A tryptophan sits in a loop at the heart of this binding site, with helices, strands and a tyrosine-bearing loop nearby. The target is the [ribosomal protein bS18]-alanine N-acetyltransferase of a Marinimicrobia bacterium, and the binder is an antibody Fv.

Target: MEKEVIIREAKVNDIEKIMEIERVSFENPWSKPSFFRVMVDDVTKFFVADIDGKVVGYIVYWIIEDEAHVANIAVHPEMRGRGIGKKLLEKVLLDSREKNVSCINLEVNEKNEVAKNFYFKYGFEIVGVRKRYYSGHDDALLLTKKIER

Starting design: VH: EVQLQESGPSLVKPSQTLSLTCSVTGDFSTFTEYSWIRKFPGNKLEYMGYIIFLYLTDYHPSLKSRISITRDTSKNQHYLQLSSVTTEDTATYYCANDTRGYWGEGTLVTVSA VL: DIVLTQSPATLSVTPGDSVSLSCRASQSVSNYLHWYQQKSHESPRLLIKYASTLQSGIPSRFSGSGSGTDFTLSINSVETEDFGMYFCQQDQGLPITFGGGTKLEIK

Structure prediction before any mutation:
Amino acid sequence: MEKEVIIREAKVNDIEKIMEIERVSFENPWSKPSFFRVMVDDVTKFFVADIDGKVVGYIVYWIIEDEAHVANIAVHPEMRGRGIGKKLLEKVLLDSREKNVSCINLEVNEKNEVAKNFYFKYGFEIVGVRKRYYSGHDDALLLTKKIER
Amino acid sequence: EVQLQESGPSLVKPSQTLSLTCSVTGDFSTFTEYSWIRKFPGNKLEYMGYIIFLYLTDYHPSLKSRISITRDTSKNQHYLQLSSVTTEDTATYYCANDTRGYWGEGTLVTVSA
Amino acid sequence: DIVLTQSPATLSVTPGDSVSLSCRASQSVSNYLHWYQQKSHESPRLLIKYASTLQSGIPSRFSGSGSGTDFTLSINSVETEDFGMYFCQQDQGLPITFGGGTKLEIK
């Protein structure tokens, strides 16, 4: 029996579960205070993916002028492969269309093949490379998705 | 390799503004947290504040009226300004990405008439 | 402010001894407690994150334990390069705070 994925605004009570996901998803996780800070900021947007009251993923992005920037996105490792990441990105796309945003930008580790393939599948293209971006070792790919009307 | 280095004056007069620069090499992420931490005589550490993204800051409440942390991503630098300093602000000042465990070498700033 | 109290203030040991350093929080910090080492004339070095997660490049003789309000950093068989200051730090609550430190020195 499949449960519905709900994308909703992050709440203070979500932060502990978000930290659990963050700490297992990234070599250099954001701090708890940083998640709290982005949650209360007027410019940044912070949404969670919720299944039956349980947080299974999240996205932080911001829109400045006509560009959206995805700052952080993660799905709990045990919940990957179920379209949750797609639903999180669709939230950014919908918000971007409502605000006449022309593109969505993000950065991904060159060695993260799963994430790269995911973004390429959903229309992101490489527009640049930052050398030795992640902890001085791995390059970052700069990805952009142009938004069509 | 990620390296952080503080620069600025080593002597500042009371009531003036202390201005320090942190230069970062080997890490160019705009979404990384950068912080300023100081160590007083007697080995007491104080977390002064941090900046994330281009503009999101959070400051120690006791410093909030006097502190400003900013950054310039094109130069890969971030800056500390602390206004109205007193002799009690004498400390070694560190910039850090403390979530990644990267700290600068620190710079001693003495506030003295 | 969450106060972190470290004890003892100074610990004198002989290389080869095993030691434990205490950090006690004035209120629960869950597992948001981190340990740093600072040797003379050096910057702090992160040893342990989230109470017990040993950082890359840190010798396995270091370990951390605890949750809530009581935390311990353990060093199994102290080596001469381990002497210096040790600080705990919490980021459960704002402002972020450090403990007063423990000096590990040669007996």

All structures and binding outcomes here are computed predictions, not measurements. Binder residues are marked HC (heavy chain) or LC (light chain), and unmarked residues belong to the target. Numbering is sequential along each chain. Each mutant is compared with the parent, the best design so far.

Initially, HC F53 rests against W30, HC E33 hydrogen-bonds to S31 and S34, and several LC residues gather around K32 and P33.

## Mutant 1

The substitutions are T to N at HC position 57, Y to E at LC position 50, Q to H at LC 92 and L to F at LC 94. The mutant ranks worse. LC E50 gains a salt bridge to R23, while HC N57 and LC H92 preserve existing hydrogen bonds. However, LC F94 in CDR-L3 largely loses contact with P33, and HC Y50 loses its bond to that proline's backbone. Loosening around P33 may outweigh the new charge pair.

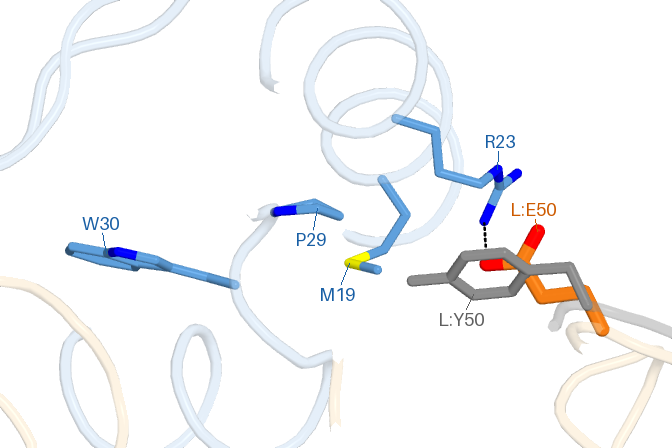
Y to E at LC position 50 near R23 and P29, with the old side chain gray, the new one orange and target residues blue. Only one of the repeated predictions is pictured each time, with dashes for its possible hydrogen bonds; some don't hold up in repeat predictions, and the text doesn't count them.

## Mutant 2

G to S at HC position 26 leaves the ranking essentially unchanged, and the parent stays. Both residues merely graze R132, so this CDR-H1 position seems to offer a hydroxyl little to do.

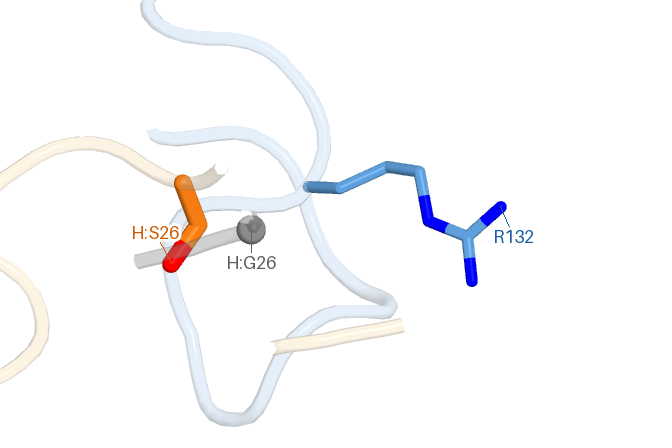
G to S at HC position 26, beside R132.

## Mutant 3

E to Y at HC position 33 gives a far poorer predicted binder. The CDR-H1 glutamate hydrogen-bonds to S34 and to both the side chain and backbone of S31. With tyrosine, no reliable binding arrangement emerges. A carboxylate can accept several hydrogen bonds at once, a role the bulky phenol probably cannot fill.

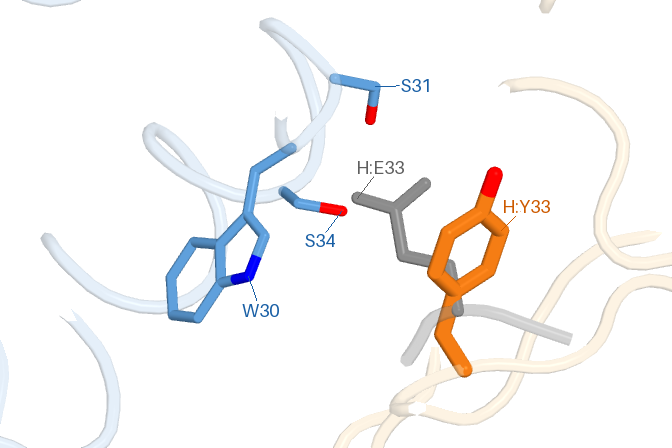
E to Y at HC position 33, overlaid on the parent's pose near W30, S31 and S34.

## Mutant 4

With Y to W at HC position 55, the mutant is predicted to bind more tightly and becomes the parent. This CDR-H2 residue keeps its hydrogen bond to D41 and now also lies against V43, W62 and I64. The indole combines a hydrogen-bond donor with a broader nonpolar face, which likely explains the gain despite contacts lost elsewhere with E107 and the P33 backbone.

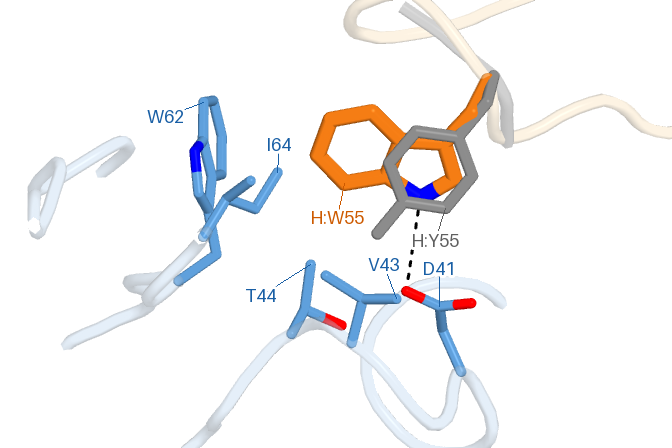
Y to W at HC position 55, among D41, V43, W62 and I64.

## Mutant 5

This mutant combines HC substitutions: G to T at position 26, I to M at 52, L to R at 56 and Y to N at 102. It is far inferior by the score and cannot be placed confidently. In the parent's CDR-H2, HC L56 lies against R37, V38 and D41. Arginine there might repel R37, but its effect is not isolated.

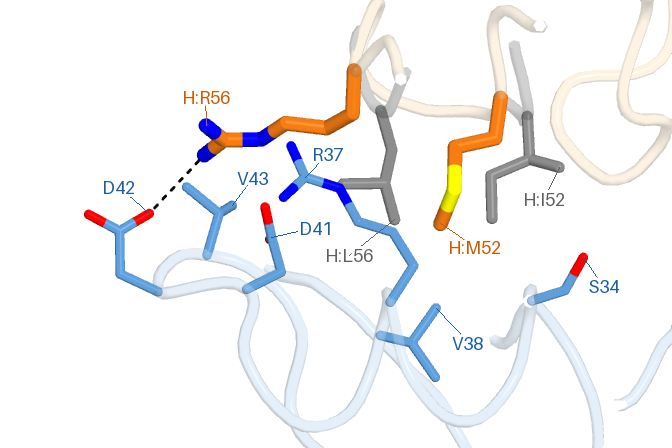
L to R at HC position 56 and I to M at HC 52, near S34, R37, V38 and D41.

## Mutant 6

F to G at HC position 28, S to N at HC 29 and W to S at HC 55 accompany Q to H at LC 92. The mutant ranks far worse. HC S55 loses the tryptophan's hold on D41, V43, W62 and I64, and HC G28 gives up packing against Y133. A new bond from HC N29 to Y133 apparently cannot make up for the missing aromatic surfaces.

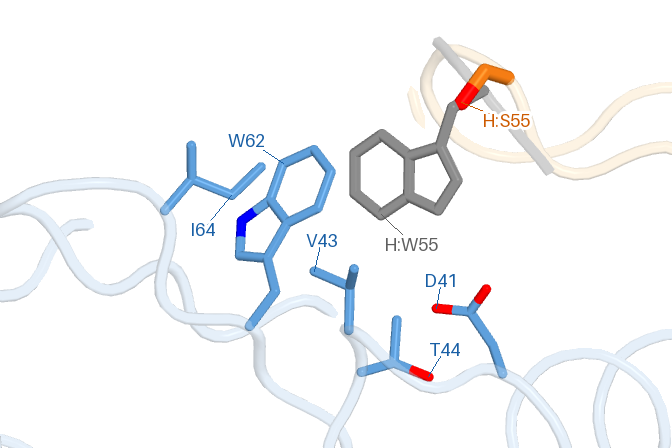
W to S at HC position 55, with D41, V43, W62 and I64.

## Mutant 7

F to L at HC position 31, T to D at HC 32 and I to L at HC 52 accompany N to D at LC 31. The mutant is superior by the score, and all four are carried forward.

In CDR-H1, HC F31 has no stable contact in the parent, whereas leucine fits against H69 and A71 and bonds through its backbone to W30. HC D32 exchanges packing against W30 for packing and a hydrogen bond with Y133. In CDR-L1, LC D31 turns a marginal contact with R23 into a salt bridge. HC L52 remains peripheral. Improved shape and charge matching may both contribute, but no single substitution can be credited.

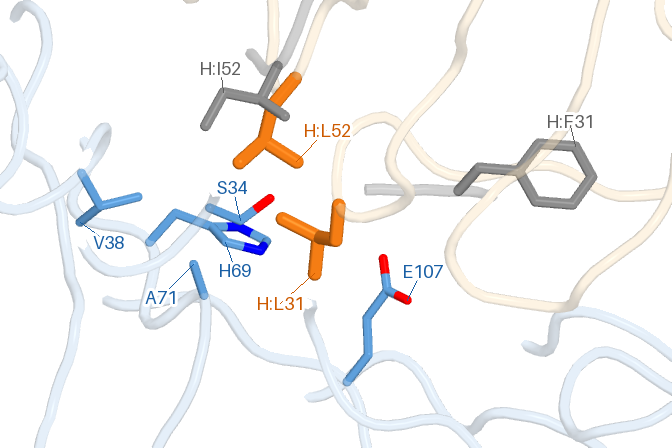
F to L at HC position 31 and I to L at HC 52 near V38, H69 and A71, with the old binder overlaid on the new pose.

## Mutant 8

R to H at HC position 100 joins Y to A at LC 32, S to E at LC 56 and Q to Y at LC 92. The mutant is predicted to bind far more weakly. Alanine removes CDR-L1 contacts with E16, M19 and K32, LC E56 brings negative charge near E27, and HC H100 loses N28. Together these plausibly outweigh the bond LC Y92 gains to E16.

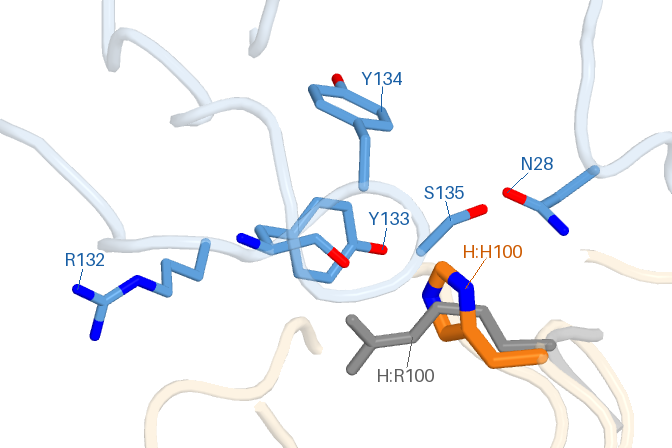
R to H at HC position 100, near N28 and Y133.

## Mutant 9

L to K at HC position 31 ranks about level with the parent and is not retained. Lysine keeps the backbone bond to W30 and contact with A71, trading H69 for a salt bridge to E107. Bonds lost elsewhere, to Y133 and R37, or the cost of desolvating a charge may cancel that gain.

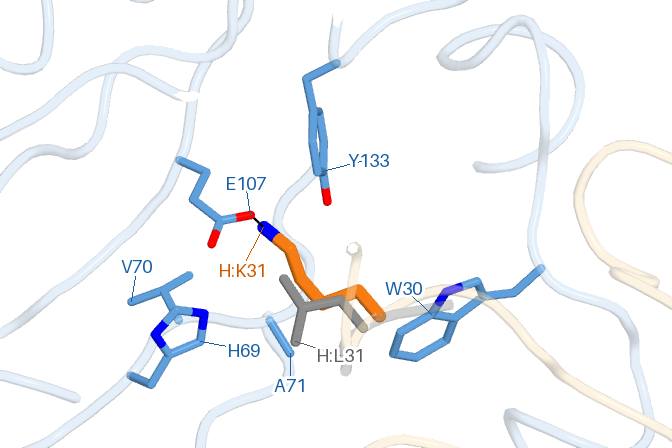
L to K at HC position 31, among W30, H69, A71 and E107.

## Mutant 10

L to P at HC position 31 makes a poorer predicted binder. Proline touches W30 but loses the backbone bond to it and the contacts with H69 and A71. Nearby, HC F28 and HC D32 also lose hydrogen bonds. The ring probably distorts a CDR-H1 conformation that leucine and lysine both allow.

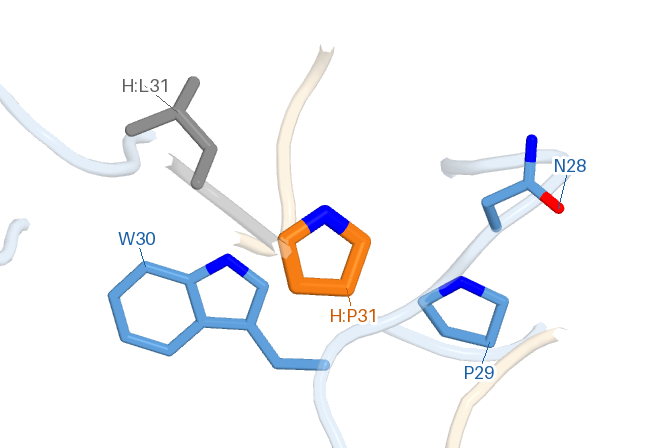
L to P at HC position 31 near P29 and W30, with the old binder overlaid on the new pose.

## Mutant 11

The HC receives D to G at position 32, F to S at 53, T to G at 99 and R to Q at 100. The result ranks worse. HC G32 and HC Q100 lose Y133, and HC G99 only brushes N28. HC S53 touches W62 instead of W30, V38 and A71. Smaller side chains across all three HC loops probably leave the interface underfilled.

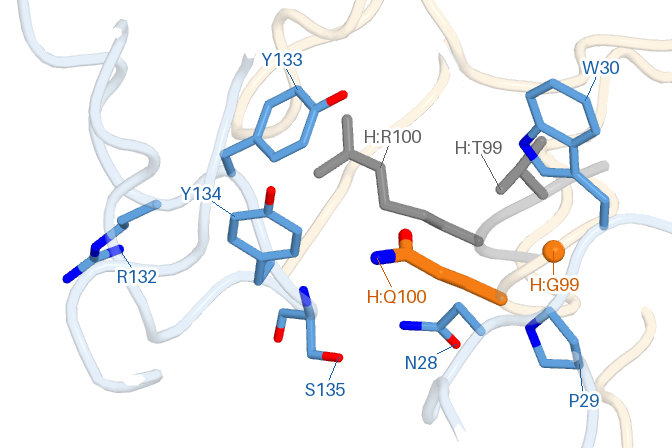
R to Q at HC position 100 and T to G at HC 99, near N28, P29 and Y133.

## Mutant 12

Here the HC carries D to R at position 27, S to W at 29, E to L at 33 and W to I at 55. It ranks far worse, with no dependable pose. The leucine and isoleucine side chains cannot reproduce the parent's bonds to S31, S34 and D41, and arginine replaces an acid beside R130. Any of these could contribute.

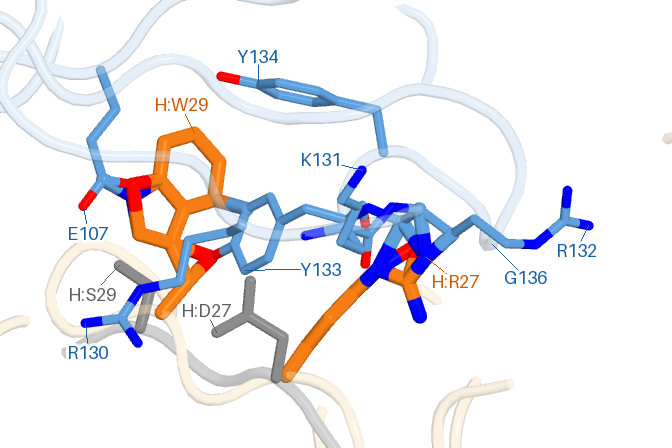
D to R at HC position 27 and S to W at HC 29, near R130, K131 and Y133.

## Mutant 13

D to H at HC position 27 and F to Y at HC 53 come with D to I at LC 31 and D to G at LC 91. The mutant is far inferior by the score. HC H27 shifts from R130 and K131 to Y133, and HC Y53 leaves W30, V38 and A71 for W62. LC I31 cannot keep the R23 salt bridge, and LC G91 scarcely reaches P33. The penalty may be shared between the chains.

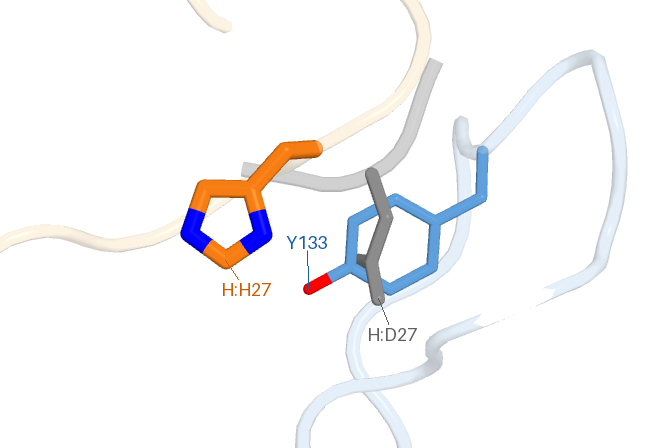
D to H at HC position 27 beside Y133, with the old binder overlaid on the new pose.

## Mutant 14

S to N at LC position 56 gives a comparable predicted binder, so the parent stays. The longer CDR-L2 side chain turns a glancing contact with E27 into a hydrogen bond, which may be worth little more than the bonds to water it replaces.

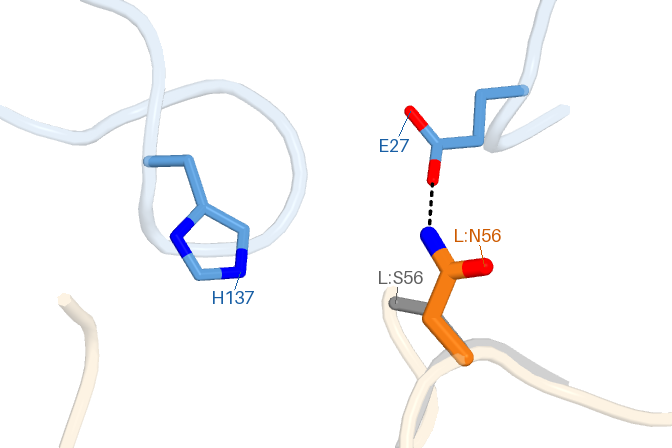
S to N at LC position 56, near E27 and H137.

## Mutant 15

The LC takes Y to L at position 32, Y to R at 50, L to F at 94 and I to V at 96. The mutant is predicted to bind far more weakly, and its placement is uncertain. The parent's residues cover E16, M19, R23, P29, K32 and P33. Losing the LC Y32 bond to E16 and setting arginine beside R23 are both possible causes.

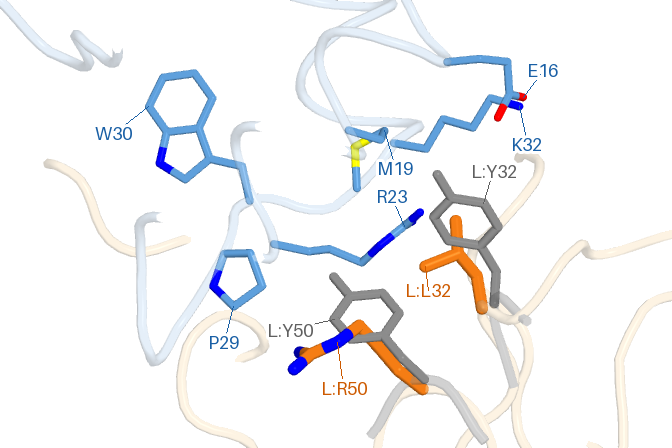
Y to L at LC position 32 and Y to R at LC 50, near E16, M19, R23 and K32.

## Mutant 16

R to I at HC position 100 joins K to F at LC framework position 49, Y to D at LC 50 and Q to W at LC 92. This is a far poorer predicted binder. The new LC residues add packing against P29 and E16 and a salt bridge to R23. In CDR-H3, however, HC I100 touches S135 instead of N28 and Y133, and elsewhere LC I96 loses P33. These losses may dominate.

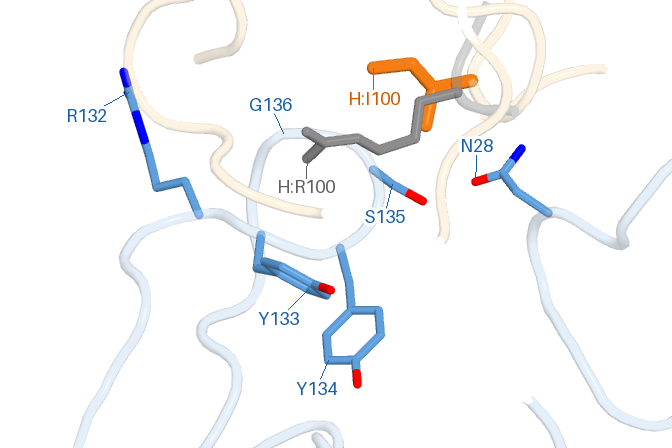
R to I at HC position 100, near N28, Y133 and S135.

## Mutant 17

Y to D at LC position 50, alone, ranks about the same as the parent and is not kept. The CDR-L2 aspartate gains a salt bridge to R23 but gives up P29, apparently an even trade. By itself, this substitution therefore does not account for mutant 16.

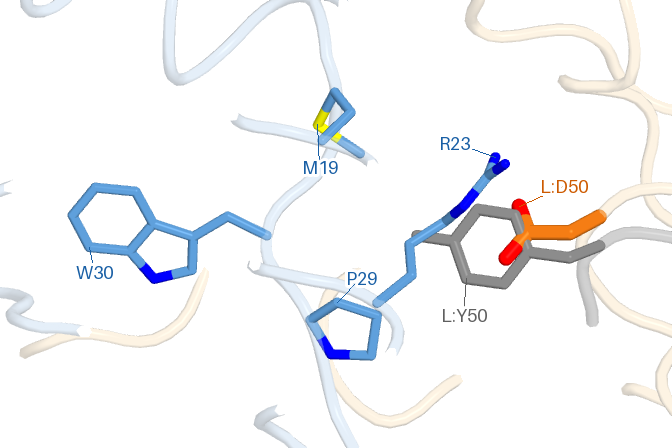
Y to D at LC position 50, near R23 and P29.

## What the predictions favor

The best design is mutant 7, which inherits HC W55 and adds HC L31, HC D32, HC L52 and LC D31. It ranks far better than the start, and its interface is predicted with confidence.

Final design: VH: EVQLQESGPSLVKPSQTLSLTCSVTGDFSTLDEYSWIRKFPGNKLEYMGYILFLWLTDYHPSLKSRISITRDTSKNQHYLQLSSVTTEDTATYYCANDTRGYWGEGTLVTVSA VL: DIVLTQSPATLSVTPGDSVSLSCRASQSVSDYLHWYQQKSHESPRLLIKYASTLQSGIPSRFSGSGSGTDFTLSINSVETEDFGMYFCQQDQGLPITFGGGTKLEIK

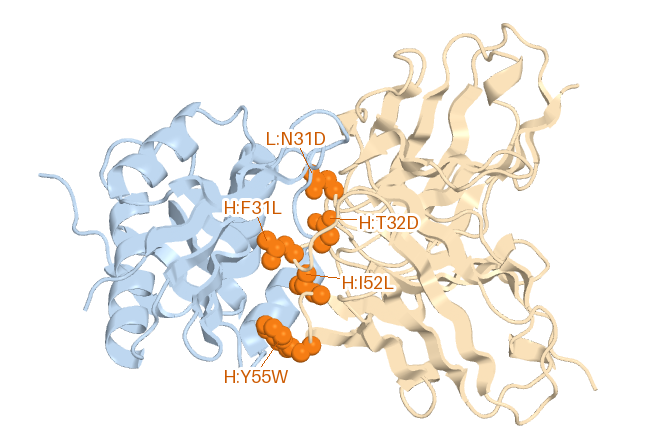
The final complex, with the target pale blue, the binder pale orange and side chains that differ from the start as orange spheres.

Single substitutions give the clearest guidance. The predictions favor tryptophan at HC 55, bonding to D41 while covering V43, W62 and I64, and glutamate at HC 33, facing S31 and S34. HC 31 accepts leucine or lysine, both of which preserve the backbone bond to W30.

Combined substitutions suggest, less certainly, keeping phenylalanine at HC 53 against W30, aspartate at HC 27 near R130, and aspartate at HC 32 with arginine at HC 100 around Y133. They also favor tyrosine at LC 32 for E16, an acid at LC 31 for R23, and close CDR-L3 packing around P33.

Designs rank worse with proline at HC 31 or tyrosine at HC 33, and in combinations that shrink contacting aromatics or bring like charges together. An extra salt bridge or hydrogen bond alone does not ensure a gain: the predictions favor added packing that keeps the central hydrogen bonds in place.